Biochemist: What are the two sequences?

The target, a BON domain-containing protein from Planctomycetota: MNSDALTEPSVEQLEALVQRRLRGPVRNLRLLVGDQGLILQGQSSTYYAKQLAQHTAMEITGLAILANEIEVR

The starting nanobody: DVQLVESGGGLVQAGGSLGLSCAASGTVSKYNIPGWYRQAPGKQREMVATSLTSNITQYADSAKGRFTISRDNAKNTVYLQMNSLKPEDTAVYYCNYRAIDEDSPPVNYWGQGTQVTVSS

Folding the sequences together gives this model.
């Protein structure tokens, strides 16, 4: 593979990109890939951070969010 | 700075098949999520298929079971195999590359579109 080849991200790389963009309001962010969309998991202190993570994941991946399972504590 | 070229569109009878391809050239981002979208007259552009990875794909309900997205990362090319075509599939089909960079918002690149017409 040379410099001109497409590189596909791993799910772990996508998780890192979403986490980096969020700058830390969600801990232990996981993206689970289902047949019809993404499932988000993790922990946050506010409902705002939970919704921001969802928006960020959709913005980065372009994929539908099937469920947002981030726990608000 | 990315150019996308779609090919493979045309006229086909209902029940038929077409294969679309989209080749990317220019400076390609480190991570790309390619996909296919379509727009029929008077309707909004809609997602048909997205390839997060070669093994992880998503399809619109209208495409499931009939369409298959695939990618050839070495050739910077994404494909859409369309089987069991229906007149409702008539639309301009656009390829999209969602370019992801750690330092900036994602950027969507679009092709000019290729017409698919399915006659009854």
């Amino acid at each position: 593979m040379n410099s001109d080849a497409l590189t596909e991200p791993s799910v772990e790389q996508l998780e890192a990109l979403v986490q980096r963009r969020l700058r830390g309001p969600v801990r232990n962010l996981r993206l689970l890939v289902g047949d019809q969309g993404l499932i988000l998991q993790g922990q946050s202190s506010t409902y705002y951070a939970k919704q921001l993570a969802q928006h960020t994941a959709m913005e980065i991946t372009g994929l539908a969010i099937l469920a947002n399972e981030i726990e608000v504590r | 700075d990315v150019q996308l070229v779609e090919s493979g569109g045309g006229l086909v009878q209902a029940g038929g098949s077409l294969g679309l391809s989209c080749a990317a050239s220019g400076t390609v981002s480190k991570y790309n999520i390619p996909g296919w979208y379509r727009q029929a007259p008077g309707k909004q552009r809609e997602m048909v298929a997205t390839s997060l990875t070669s093994n992880i794909t998503q399809y619109a309900d209208s495409a499931k079971g009939r369409f298959t997205i695939s990618r050839d990362n070495a050739k910077n090319t994404v494909y859409l195999q369309m089987n069991s075509l229906k007149p409702e599939d008539t639309a301009v089909y656009y390829c999209n590359y969602r370019a992801i960079d750690e330092d900036s918002p994602p950027v969507n690149y679009w092709g000019q579109g290729t017409q698919v017409t399915v006659s009854s």

Structural biologist: The site combines the target's N-terminal loop around L6 and E8, helix residues including L17 and I60, and a patch around V33 and L63. All structures and binding effects here are predictions, and none has been measured. Numbering is sequential along each chain, not by an antibody scheme, and mutations are always in the binder.

Biochemist: The first step is Q to V at position 58, in CDR2, where Q rests on target L63. What happens?

Structural biologist: It is predicted to strengthen binding, and this becomes the parent sequence. V58 touches target Q36 as well as L63; a compact nonpolar group probably suits the leucine.

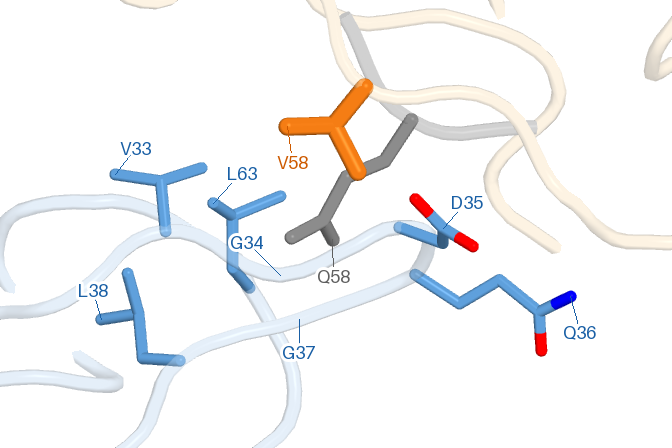
Q to V at position 58 near target Q36 and L63, with the old side chain gray, the new orange and target residues blue. Throughout, dashed lines are the polar contacts of just the one model drawn; the description keeps to bonds found in a majority of the models.

Biochemist: And Y to W at position 31, in CDR1? Y lies against target T7, P9, Q13 and L17, hydrogen-bonding to Q13.

Structural biologist: The prediction is essentially level, so the parent stays. W covers target E8, P9 and Q13 without the hydrogen bond, apparently an even trade.

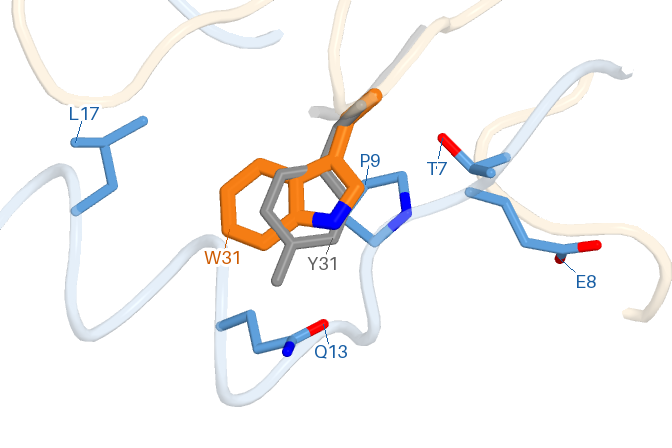
Y to W at position 31, with target P9, Q13 and L17.

Biochemist: Next come S to P at position 51, S to D at 54, Y to L at 59 and D to K at 101. Both serines are near target E8, Y59 grazes D35 and Q36, and D101 makes a backbone hydrogen bond to R21.

Structural biologist: The set is expected to hurt and is dropped. Backbone bonds to E8 and R21 disappear. Like charges may contribute, with D54 beside target E8 and K101 near R21.

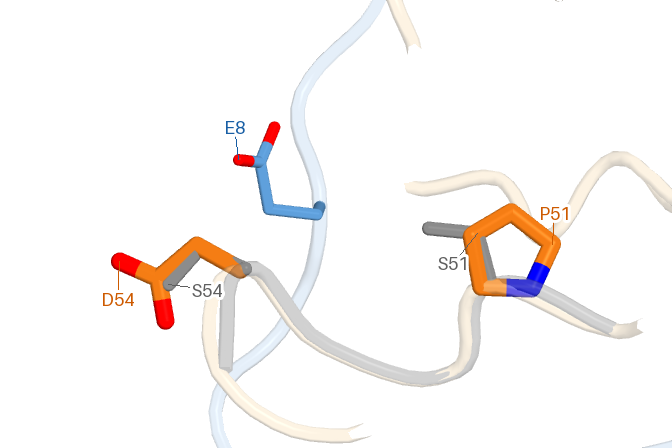
S to D at position 54 and S to P at 51, with target E8.

Biochemist: What about N to S at position 32, L to I at 52, R to K at 98 and S to D at 104? In order, they contact target L6 and T7; L14, V33, T61 and L63; T61 and G62; and R21.

Structural biologist: They come out behind in the prediction, leaving the parent unchanged. I52 retains only L63, and S32 loses L6. Thinner packing is a plausible cause.

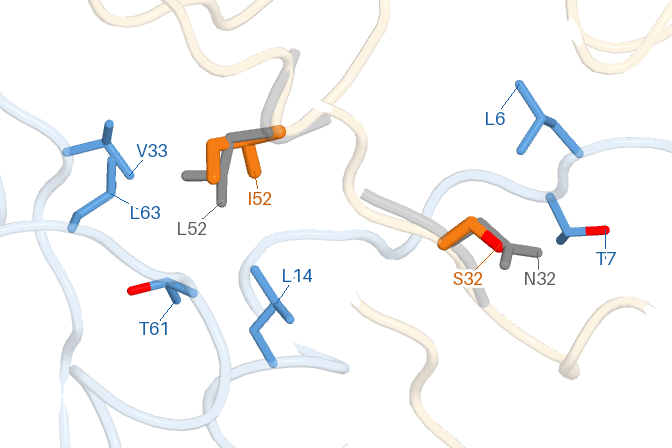
L to I at position 52 and N to S at 32, with target L6, L14 and L63.

Biochemist: Now Y to W at position 31 returns, with I to T at 56, I to L at 100 and E to D at 102. I56 touches target V33, I100 touches L17 and I60, and E102 touches L17 and R20.

Structural biologist: Together they are expected to help, and all enter the parent. W31 hydrogen-bonds to target Q13, D102 makes a backbone bond to R20, and T56 and L100 keep the same partners. W alone was neutral, so the gain presumably involves the others.

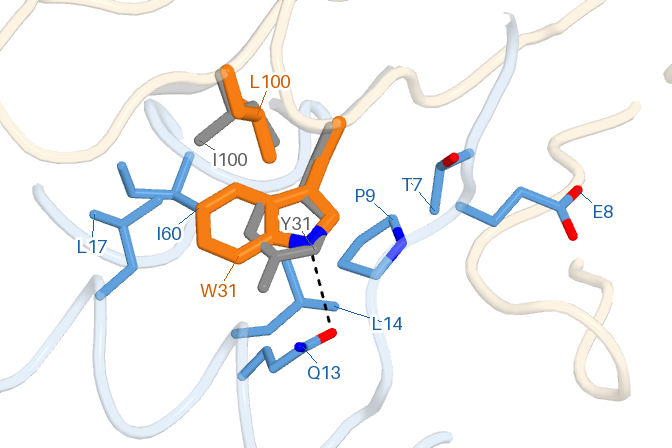
Y to W at position 31 and I to L at 100, with target Q13, L17 and I60.

Biochemist: Then W to D at position 31, S to F at 51, V to L at 58 and D to R at 101? W31 and S51 hydrogen-bond to target Q13 and E8, V58 meets Q36 and L63, and D101 skims L17.

Structural biologist: Predicted binding weakens greatly, and they are discarded. No reliable arrangement emerges, so there are no contacts to interpret, though losing the ring over target P9 may matter.

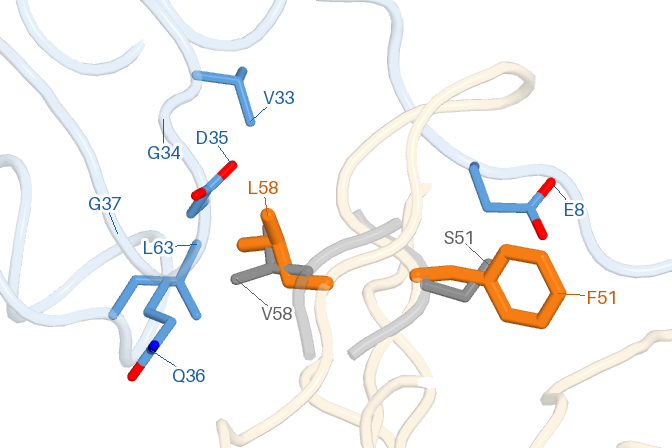
V to L at position 58 and S to F at 51, with target E8, Q36 and L63.

Biochemist: How does S to I at position 51 fare alone, given serine's hydrogen bond to target E8?

Structural biologist: It is expected to hurt, so serine stays. I51 finds no lasting partner, and neighboring L52 loses target V33 and T61. The bulkier residue may distort CDR2.

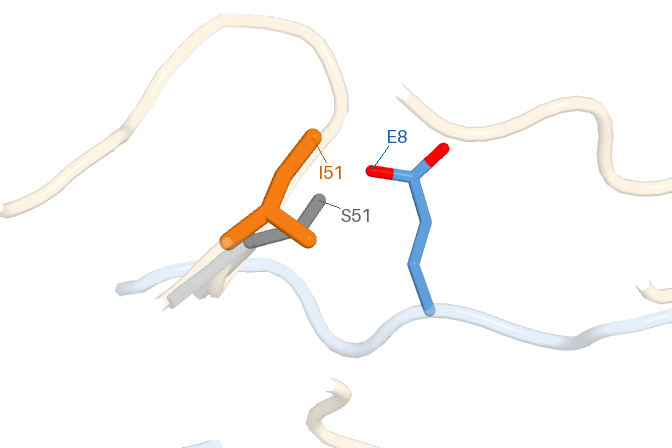
S to I at position 51, with target E8.

Biochemist: Take T to E at position 50 and L to F at 100. T50 sits on target L63, and L100 on L17 and I60.

Structural biologist: The pair comes out far behind in the prediction and is dropped. F100 adds target L14, but E50 hardly reaches L63. Either a charge beside that leucine or an oversized ring could be responsible.

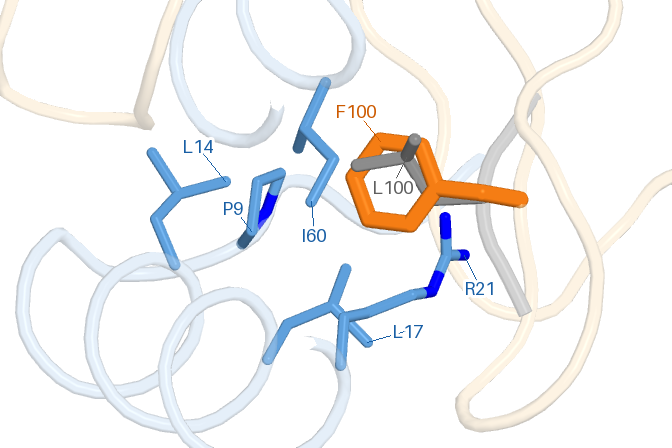
L to F at position 100, with target L14, L17 and I60.

Biochemist: What of P to M at position 34 and N to D at 55? P34 just brushes target E8, and N55 has no stable contact.

Structural biologist: They are predicted to strengthen binding and join the parent. M34 only grazes target L6 and D55 stays unengaged, so direct contacts don't explain it. CDR1 may settle differently, since binder N32 gains a hydrogen bond to target T7's backbone and binder I33 reaches T61.

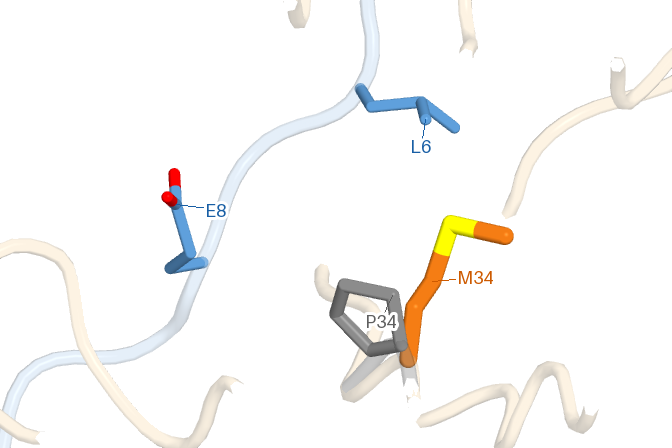
P to M at position 34, with target L6 and E8.

Biochemist: And K to I at position 30 with P to E at 106? K30 is at the fringe of target T7, while P106 leans on I60.

Structural biologist: That is expected to hurt badly, so the parent stands. I30 engages target L6 and T7, but binder N32 loses L6 and E106 leaves I60. Target E59 might repel the new acid.

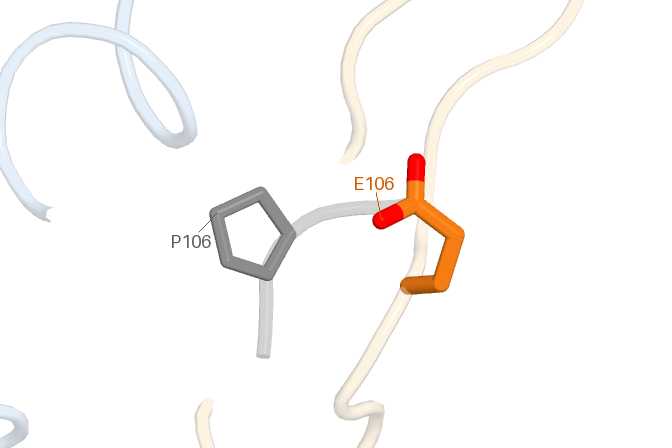
P to E at position 106, with the old binder overlaid on the new pose and no target residue near enough to draw.

Biochemist: Suppose V to L at position 28 and P to S at 106. V28 contacts target D4 and L6, and P106 still contacts I60.

Structural biologist: Predicted binding weakens, and neither is kept. Both replacements make only glancing contact, suggesting that the originals fit more snugly.

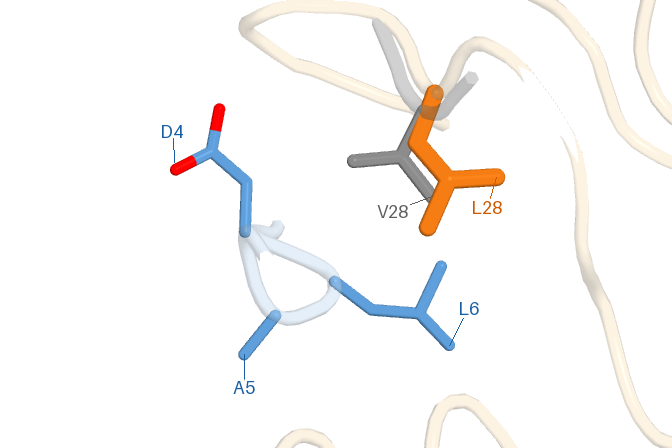
V to L at position 28, with target D4, A5 and L6.

Biochemist: Next, T to S at position 53 and V to N at 58. T53 lies along target P9, S10 and V11, and V58 against Q36 and L63.

Structural biologist: These fall far behind in the prediction and are set aside. N58 hydrogen-bonds to the backbone of target G34 and D35, but S53 shifts to E8 and binder L52 loses L14 and T61. The new bonds apparently cannot replace the packing.

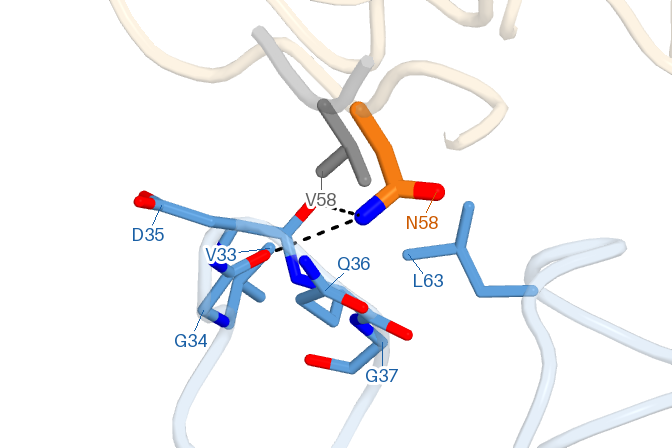
V to N at position 58, with target G34, D35 and L63.

Biochemist: How about S to N at position 51, Y to N at 97, R to Y at 98 and D to R at 102? S51 skims target E8, Y97 covers L6, R98 hydrogen-bonds to E59's backbone, and D102 has its bond to R20.

Structural biologist: The prediction is much weaker binding, so the parent remains. Y98 preserves the E59 bond, but N97 nearly loses L6 and R102 lies beside target R20 and R21. Lost packing and charge repulsion are both plausible.

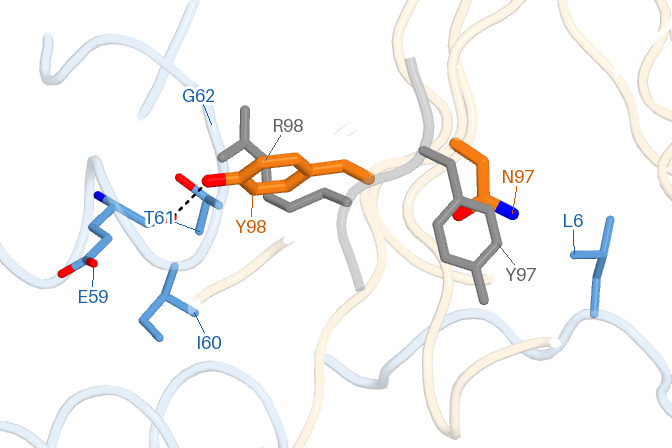
R to Y at position 98 and Y to N at 97, with target L6 and E59.

Biochemist: Consider T to I at position 50, L to Y at 52, R to P at 98 and S to L at 104. T50 and L52 share target L63, R98 holds E59 and T61, and S104 grazes R21.

Structural biologist: They are expected to hurt severely and are not kept. The complex cannot be placed with confidence. Y52 might crowd its site, or P98 disturb CDR3.

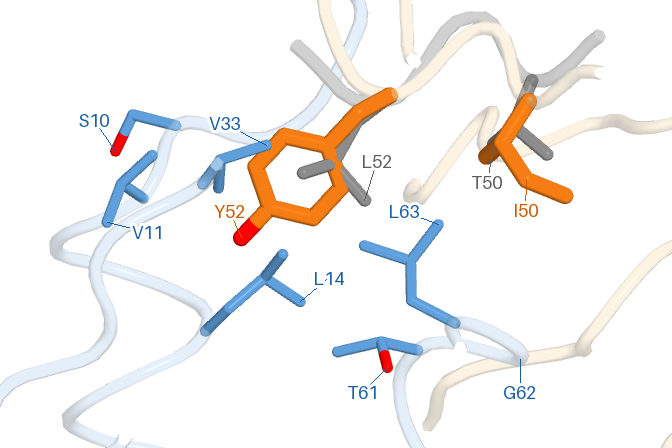
L to Y at position 52 and T to I at 50, with target L14, V33 and L63.

Biochemist: And Y to V at position 59 with S to A at 104? They lightly touch target D35 and Q36, and R21, respectively.

Structural biologist: The parent stays, as the pair comes out behind in the prediction. V59 remains peripheral and A104 gains a backbone bond to R21, which doesn't explain the decline. Elsewhere, binder W31 loses its bond to target Q13.

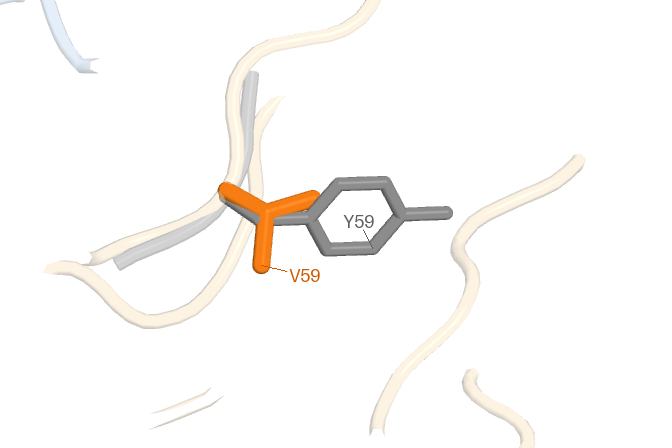
Y to V at position 59, with no target residue close enough to show.

Biochemist: What does S to D at position 54 do alone? Serine just brushes target E8 and P9.

Structural biologist: It is predicted to weaken binding and is dropped. D54 makes the same faint contacts, so repulsion from E8 is a reasonable inference.

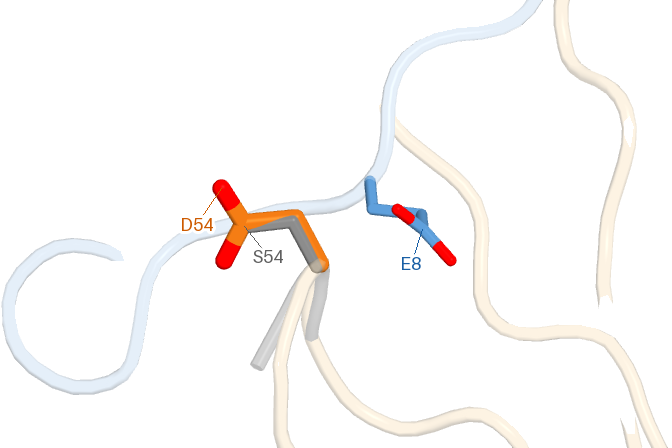
S to D at position 54, with target E8.

Biochemist: Which design is best overall?

Structural biologist: The parent carrying W31, M34, D55, T56, V58, L100 and D102. It comes out far ahead of the start in the prediction, with a confidently modelled interface.

Its sequence: DVQLVESGGGLVQAGGSLGLSCAASGTVSKWNIMGWYRQAPGKQREMVATSLTSDTTVYADSAKGRFTISRDNAKNTVYLQMNSLKPEDTAVYYCNYRALDDDSPPVNYWGQGTQVTVSS

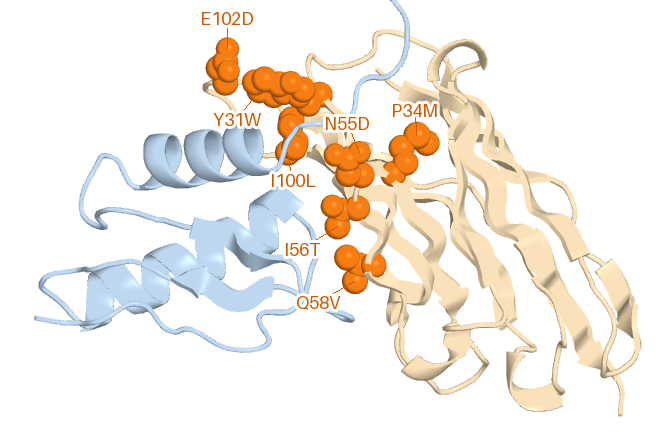
The final complex, with the target pale blue, the binder pale orange and side chains differing from the start as orange spheres.

Biochemist: So what does this target want?

Structural biologist: The predictions favor close, largely nonpolar packing: binder T50, L52 and V58 around target L63, T53 along P9 to V11, L100 and P106 on I60, and V28 and Y97 on L6. An aromatic at position 31, Y or W, covers target P9 and Q13.

Polar contacts frame that core. Binder N32 and N73 hydrogen-bond to the target's N-terminal backbone, and R98 to E59's backbone. Binder R71, K64 and D103 form salt bridges with target E8, D35 and R20, respectively.

The predictions disfavor isoleucine at 51 and aspartate at 54. Less certainly, because the mutations came in groups, they argue against acids at 50 or 106, bases at 101 or 102, rings at 52 or 100, and trading snug packing for extra hydrogen bonds.